The target, a bacterial UPF0175 family protein: MALSLDVQIPEHLKTTLELAGYSPETLSREARRTLAAYLYTRNILTLAQAAELADMPVREFIPFLAGMGLPVINYPPDELAHDIESIEWQIQER

The starting design, an 83-residue minibinder: HRRYRVVKESLFRFGGKTYRLIMAIDLDRSPDRLVAVTLFIDEDTGEVVSAFRVDKVLVDGEYVAAPGADEDLAELKKEILEN

The predicted pose of the binder on its target:
């Protein structure tokens, strides 16, 4: 049995959200994606689990997180730039 | 420069932007270590917006996670290689 959440929007905010272009459908989608990002940053959900909650394939969830200022960098910081350079060099040599 | 074999390179669109997905294997550490690098690049700016490394060591004929490795990447790798 799936967990269902009920989010009440105060009536006085309805016009503001409508003027910003939101509908109940787009608000629901943004709420799912935002909750997924939050639970991922809290280490409650894995990347794959958060992508599932967001209803996104992982390859789309990653740039979604980056656009929220939550880039997924799981890489030794002292090796990243050098390895990027090596990979780009290899691509140009083909 | 380390030698790499690029095993995946593709473009996809998301959120009105174009991204380049690259997966490469480090040949200089093979076969003793499997080092696989995945990059997400904003195709329009050239910025690497996400980067992951899978790092495994060969023990008794089986690759096992190196200390500090993130196992989240197994599902991502499967999705990338199968699509």
């Amino acid at each position: 049995m799936a967990l269902s959440l009920d989010v009440q929007i105060p009536e006085h905010l309805k016009t503001t959200l409508e003027l910003a272009g939101y509908s109940p459908e787009t608000l629901s989608r943004e709420a799912r994606r935002t909750l997924a990002a939050y639970l991922y940053t809290r280490n409650i959900l894995t990347l794959a689990q958060a992508a599932e909650l967001a209803d996104m394939p992982v390859r789309e969830f990653i740039p979604f997180l980056a656009g929220m200022g939550l880039p997924v960098i799981n890489y030794p910081p002292d090796e990243l730039a050098h390895d990027i350079e090596s990979i780009e060099w290899q691509i140009q040599e083909r | 420069h380390r030698r790499y074999r690029v095993v995946k390179e593709s473009l996809f669109r998301f959120g009105g932007k174009t991204y380049r997905l690259i997966m490469a294997i480090d040949l200089d550490r093979s076969p003793d270590r499997l080092v696989a690098v995945t990059l997400f690049i904003d195709e329009d700016t050239g910025e690497v917006v996400s980067a992951f490394r899978v790092d495994k060591v060969l023990v008794d004929g089986e690759y096992v996670a190196a200390p500090g490795a993130d196992e989240d990447l197994a599902e991502l790798k499967k999705e990338i290689l199968e699509n």

The site is mostly helical. One patch surrounds target Ile62 and Pro63, another follows target Ile84, Ile87 and Ile91, and the loop between them offers its backbone to the binder's fourth strand. All structures and binding outcomes here are computed predictions, not measurements. Substitutions always refer to the binder, and each mutant is built from and compared with the running best.

Problem: What does F12L+F40Y+K77V do to the starting design?

Solution: The calculation favors it, and it becomes the running best. On binder strand 3, Tyr40 keeps phenylalanine's packing against target Ile62 and Pro63 and adds a hydrogen bond to the backbone of Arg59, a plausible use for its hydroxyl. Binder Leu12 stays against target Arg59 but trades Pro63 for Glu60. Position 77 has no lasting target contact either way. No single substitution can claim the gain.

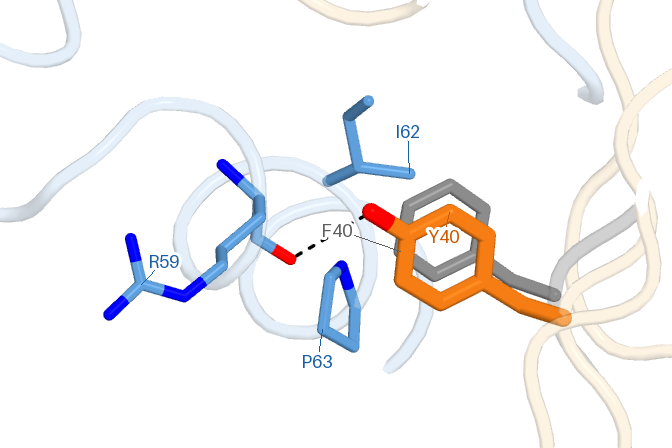
F40Y beside target Arg59, Ile62 and Pro63, with the old side chain gray, the new one orange and target residues blue. Dashes in these pictures mark polar contacts in a single prediction; a bond that most other predictions lack is treated as absent in the text.

Problem: How does E9H+F14Y+L39W fare?

Solution: It is strongly disfavored by the calculation and is dropped. On binder strand 1, His9 touches target Ile91 but loses glutamate's salt bridge to Arg94, while Tyr14 keeps its hydrophobic partners and loses target Glu60. Binder Trp39 reaches beyond target Ile87 to Tyr75, Leu80, Asp83 and Ile84. More contact need not mean a better fit: crowding or the missing charge pair could be responsible.

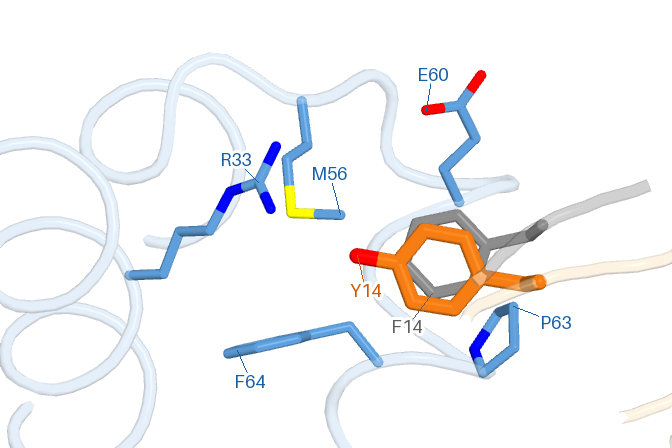
F14Y with target Met56, Glu60, Pro63 and Phe64.

Problem: What follows from L12Y+R53E+L73F?

Solution: The prediction is severely deleterious, with no reliable placement of the binder. In the running best, binder Arg53 hydrogen-bonds to target Asn74 and pairs with Glu79, so a glutamate there may be repelled. The new rings might also fit poorly where binder Leu12 meets target Arg59 and Glu60, and binder Leu73 meets target Leu47 and Asn74.

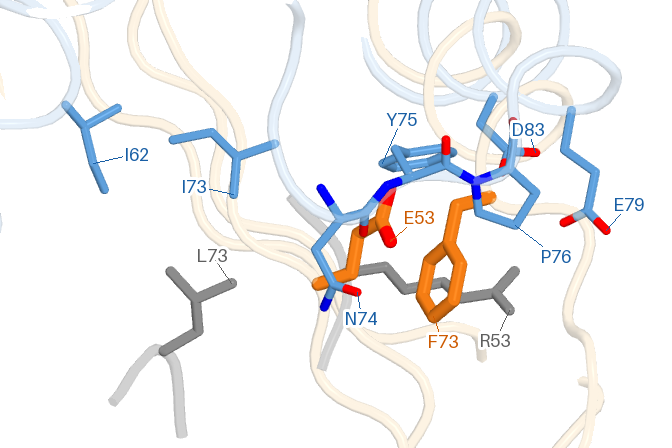
R53E+L73F laid onto the earlier pose, near target Asn74, Tyr75 and Glu79.

Problem: Does E9K+Y40H+A51G help or hurt?

Solution: The calculation heavily disfavors it and cannot settle on a bound arrangement. Binder Lys9 would put a positive charge by target Arg94, and binder His40 may not reproduce tyrosine's bond to the target backbone. Binder Ala51 only grazes the target loop, but a flexible glycine could loosen strand 4.

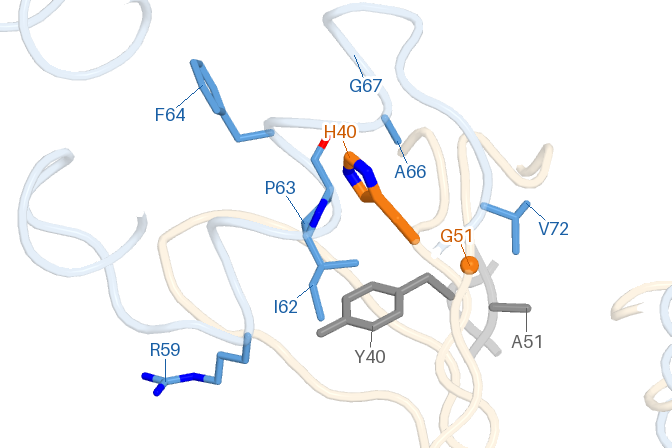
Y40H+A51G superimposed on the earlier pose, with target Arg59, Ile62, Pro63 and Val72.

Problem: What is the effect of F14A+Y40E+L73V?

Solution: It is predicted to be strongly deleterious, and the modelled complex is too uncertain to read. Binder Phe14 normally covers target Met56, Glu60, Pro63 and Phe64, while binder Tyr40 covers target Ile62 and Pro63. Removing both rings probably leaves this largely nonpolar patch exposed. In the binder helix, the shorter Val73 may also fall short of target Leu47.

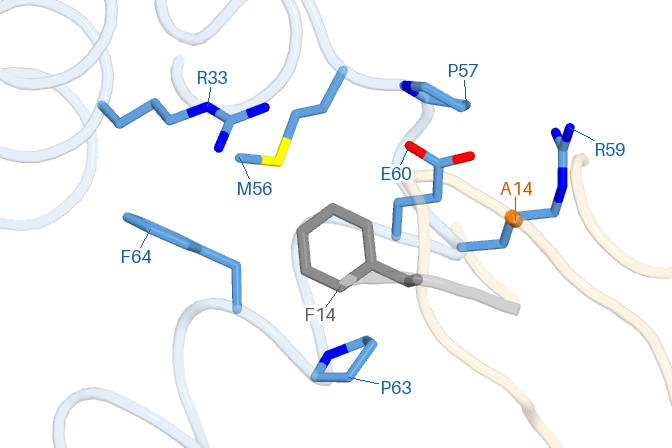
F14A placed on the earlier pose, beside target Met56, Glu60, Pro63 and Phe64.

Problem: How does R2H+Y40V compare?

Solution: This mutant is disfavored by the calculation. Binder Val40 only brushes target Ile62, giving up the packing on Pro63 and the hydrogen bond to Arg59. Near the binder's N-terminus, His2 loses arginine's hold on target Gln90 and scarcely reaches Ser86. Valine is hydrophobic but appears too short for this spot, although either loss could matter.

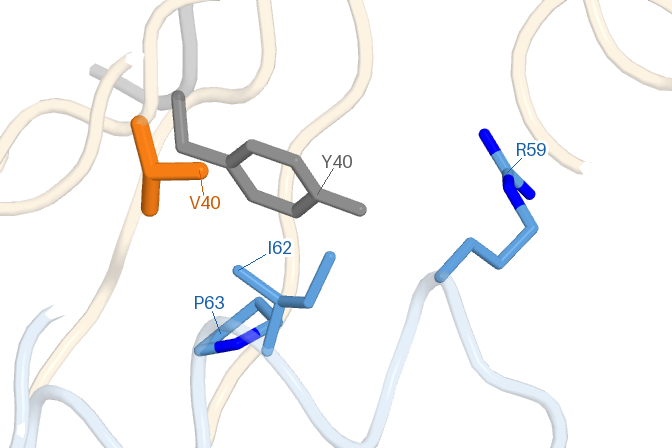
Y40V with target Arg59, Ile62 and Pro63.

Problem: What happens with E9R+I22V, on strands 1 and 2?

Solution: The calculation disfavors it by a wide margin and yields no trustworthy pose. Binder Arg9 would face target Arg94, turning an attractive pair into a repulsive one. Valine trims a carbon from binder Ile22, which rests on target Ile91. The charge reversal is the likelier cause on chemical grounds, but this mutant cannot separate the two.

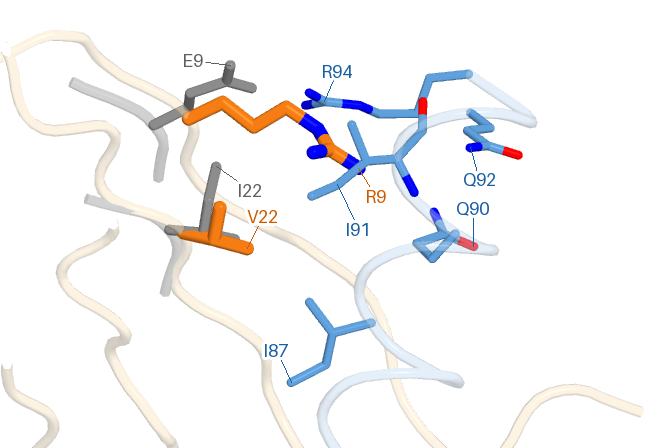
E9R+I22V laid onto the earlier pose, near target Ile87, Ile91 and Arg94.

Problem: Where does L12D+Y19L lead?

Solution: To a strongly deleterious prediction, with the binder's position unresolved. Binder Leu12 lies against target Arg59 and Glu60, and aspartate would replace that nonpolar surface with a charge close to the glutamate. Binder Tyr19 rests on target Pro63. Aromatic rings pack well against proline, so leucine may be a poor stand-in.

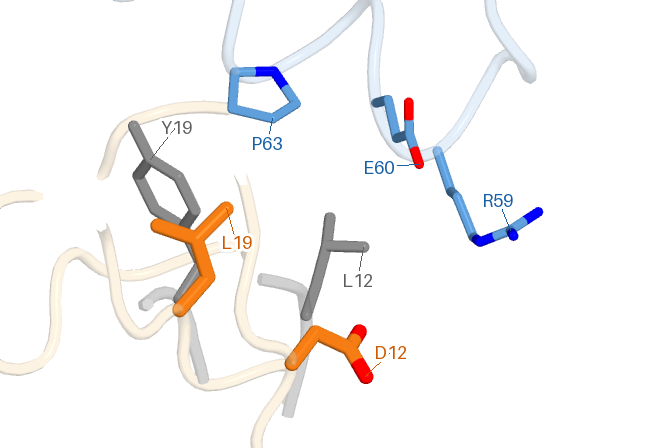
L12D+Y19L overlaid on the earlier pose, with target Arg59, Glu60 and Pro63.

Problem: What does Y4R+L39M+S50A bring?

Solution: It is predicted to be neutral and is not kept. Binder Tyr4 hydrogen-bonds to target Asp83 and lies along Ser86 and Ile87; arginine gives up some of that packing but forms a salt bridge to Asp83. The binder's flexible Met39 spreads over target Asp83, Ile84 and Ile87, and its Ala50 settles on target Val72. Backbone pairing with the target loop increases while packing elsewhere recedes, so gains and losses may cancel.

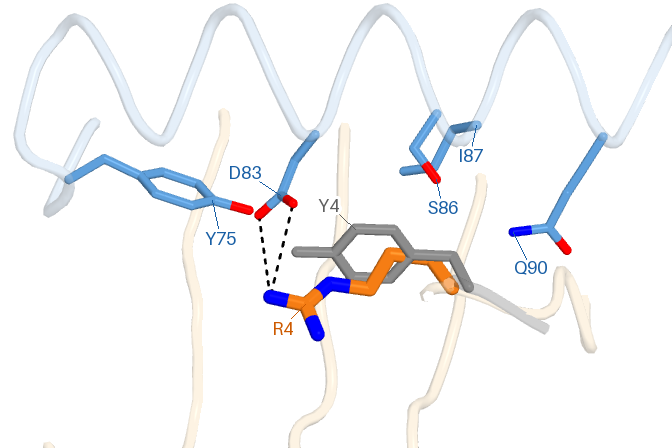
Y4R beside target Asp83, Ser86, Ile87 and Gln90.

Problem: How does the design respond to R2F+M23L?

Solution: The pair is predicted to be beneficial and is carried into the running best. Binder Phe2 gives up arginine's hydrogen bond to target Gln90 and instead lies against Trp89, Gln90 and Glu93. A ring plausibly suits the tryptophan and the methylene groups of its polar neighbors. Binder position 23 makes no persistent target contact before or after, though an indirect contribution remains possible.

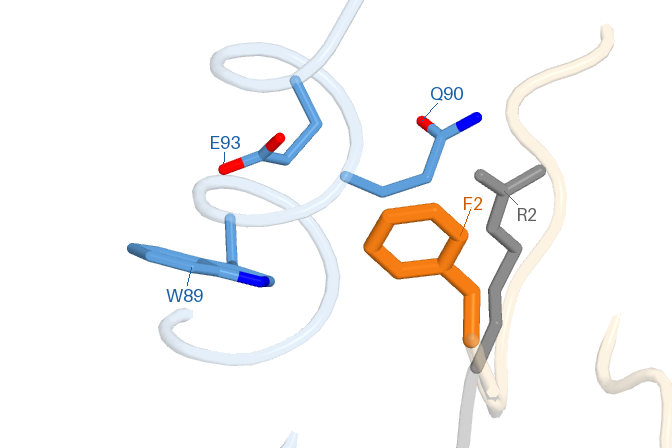
R2F with target Trp89, Gln90 and Glu93.

Problem: What comes of V37I+S50L, on strands 3 and 4?

Solution: The calculation strongly disfavors it. Binder Ile37 keeps target Ile87 and adds Tyr75. Binder Leu50 reaches target Ile62, Pro63 and Ala66, but sacrifices serine's hydrogen bond to the backbone of Val72. Binder Ala51 and Arg53 also lose their hydrogen bonds to the target loop, suggesting that added bulk pries the strand away.

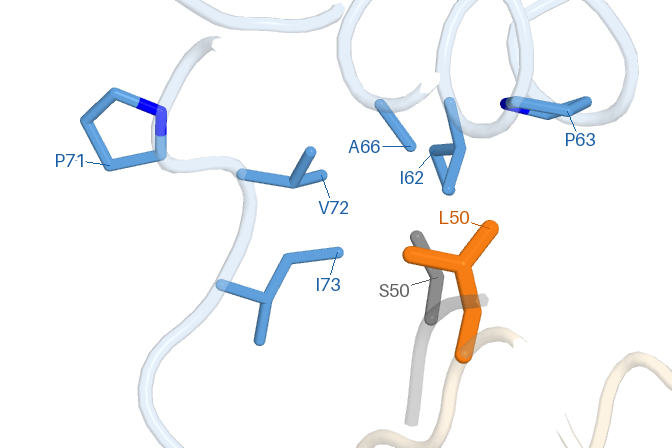
S50L among target Ile62, Pro63, Ala66 and Val72.

Problem: How does I22V+S30P+K56F turn out?

Solution: The computed effect is neutral, so the running best stands. Binder Val22 still reaches target Ile91, and binder positions 30 and 56 have no stable target partner in either form. Tolerance of valine here points toward E9R as the trouble in E9R+I22V.

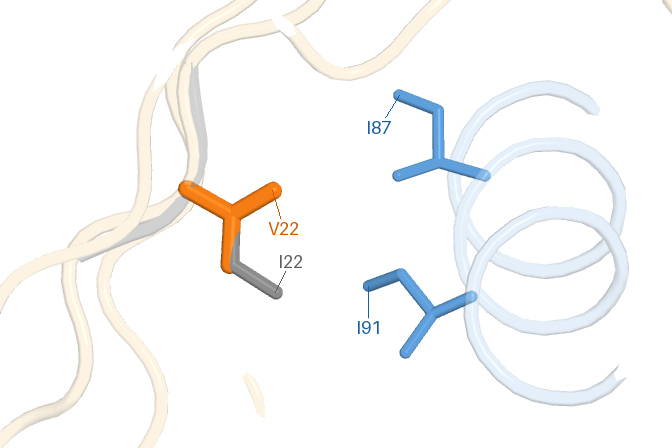
I22V near target Ile87 and Ile91.

Problem: And what about I22V+R29A?

Solution: The calculation has no real preference, and the mutant is set aside. Valine again preserves isoleucine's contact with target Ile91. Binder Arg29, in a loop, pairs with target Glu79 in the starting design but has no steady partner in the running best, so alanine probably removes little.

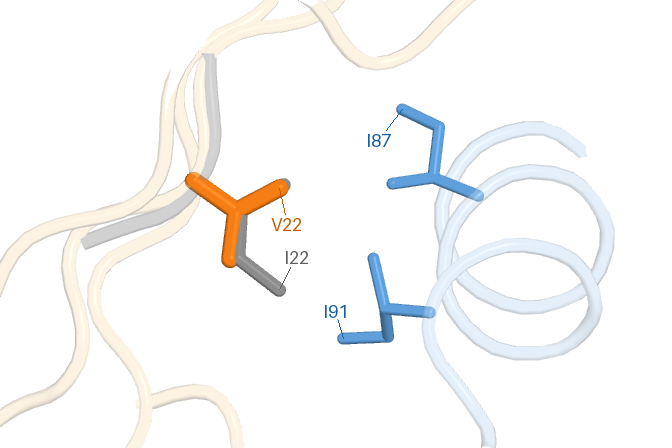
I22V alongside target Ile87 and Ile91.

Problem: What does V37E+L39F+I80V do?

Solution: It is predicted to be highly deleterious. Binder Glu37 hydrogen-bonds to target Tyr75, but abandons valine's packing on Ile87 and brings a negative charge close to Asp83. Binder Phe39 adds target Tyr75 and Leu80 to leucine's contacts, while binder position 80 stays out of steady contact. Repulsion is a plausible cause, as is an oversized ring at 39, echoing L39W.

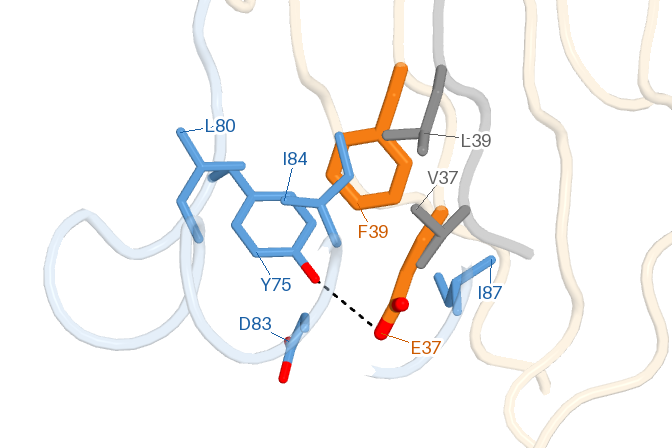
V37E+L39F with target Tyr75, Leu80, Asp83, Ile84 and Ile87.

Problem: How does Y4H+Y40W+I80W perform?

Solution: It is sharply disfavored by the calculation. Binder His4 hydrogen-bonds to target Ser86 in place of Asp83. Binder Trp40 still covers target Ile62 and Pro63 but lacks the bond to Arg59, and binder Ile22 slips off target Ile91. Binder Trp80, like the isoleucine before it, finds no regular target partner. These modest shifts do not fully explain so large a drop.

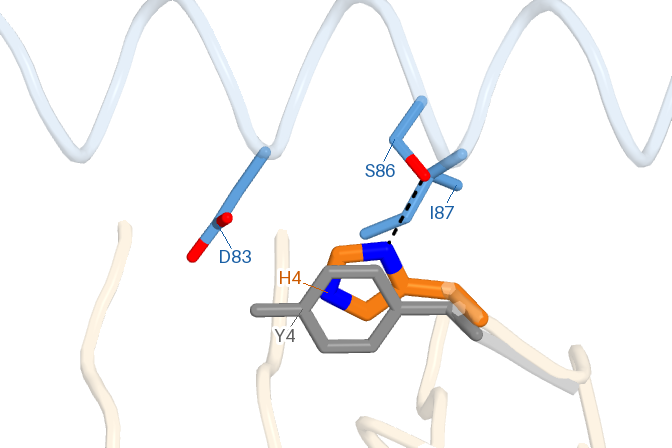
Y4H beside target Asp83, Ser86 and Ile87.

Problem: What is the verdict on E9Y+Y40F?

Solution: The prediction is deleterious. Binder Tyr9 exchanges the salt bridge with target Arg94 for packing on Ile91. Binder Phe40 still sits against target Arg59, Ile62 and Pro63, but has no hydroxyl to bond with the backbone. New contacts elsewhere, including a salt bridge from binder Arg53 to target Asp83, apparently do not make up for these polar losses.

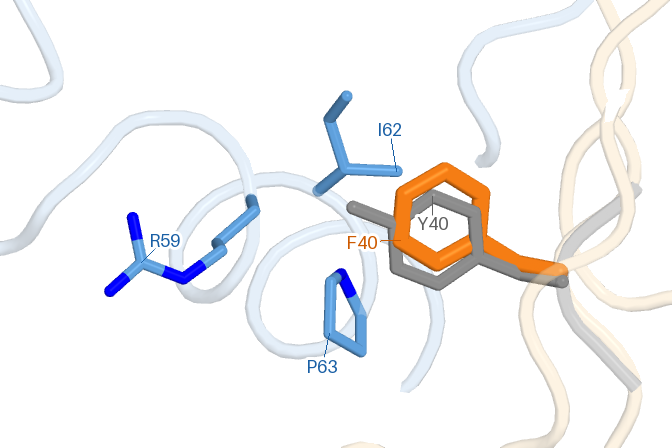
Y40F against target Arg59, Ile62 and Pro63.

Problem: What results from I22V+R33E?

Solution: It is predicted to make little difference and is not adopted. Binder Val22 maintains the contact with target Ile91. Binder position 33, on strand 3, engages no target residue consistently with either charge, which may be why this reversal is tolerated.

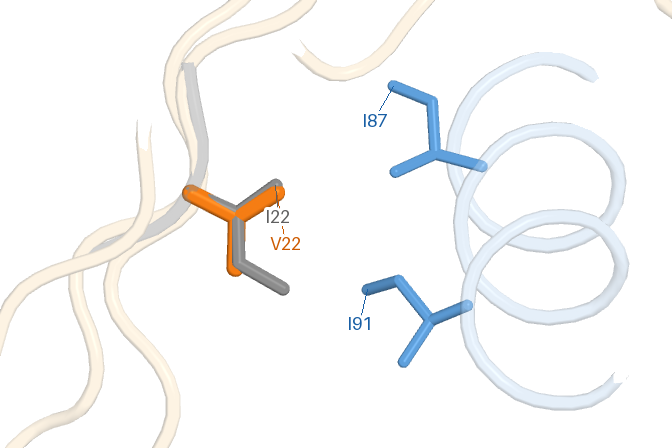
I22V shown with target Ile87 and Ile91.

The overall best design carries R2F+F12L+M23L+F40Y+K77V, and the calculation strongly favors it over the start: HFRYRVVKESLLRFGGKTYRLILAIDLDRSPDRLVAVTLYIDEDTGEVVSAFRVDKVLVDGEYVAAPGADEDLAELVKEILEN

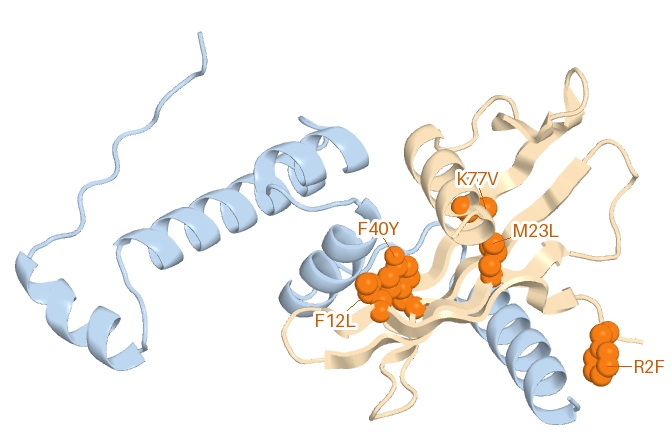
The final complex, with the target pale blue, the binder pale orange and side chains that differ from the start as orange spheres.

So what does this target want? Substitutions come in groups here, so individual preferences are inferences. Around target Ile62 and Pro63, the predictions favor a nonpolar, largely aromatic cover from binder Leu12, Phe14, Tyr19 and Tyr40. Tyrosine seems to suit position 40 because it combines packing with a hydrogen bond to the target backbone; every mutant that replaces it is disfavored.

Along the target's last helix, the predictions favor a ring at binder position 2, glutamate at 9 opposite target Arg94, and a partner for target Asp83 at 4, either tyrosine or arginine. Moderately sized nonpolar side chains suit binder positions 22, 37 and 39. A small residue at binder position 50 appears to let strand 4 pair with the target loop, while binder Asp72 hydrogen-bonds to target Thr46 and the neighboring backbone.

The predictions argue against like charges facing the target at binder positions 9, 12, 37 and 53, large rings at 39, and bulk at 50. They favor added packing that leaves the strand pairing and the salt bridge to target Arg94 in place.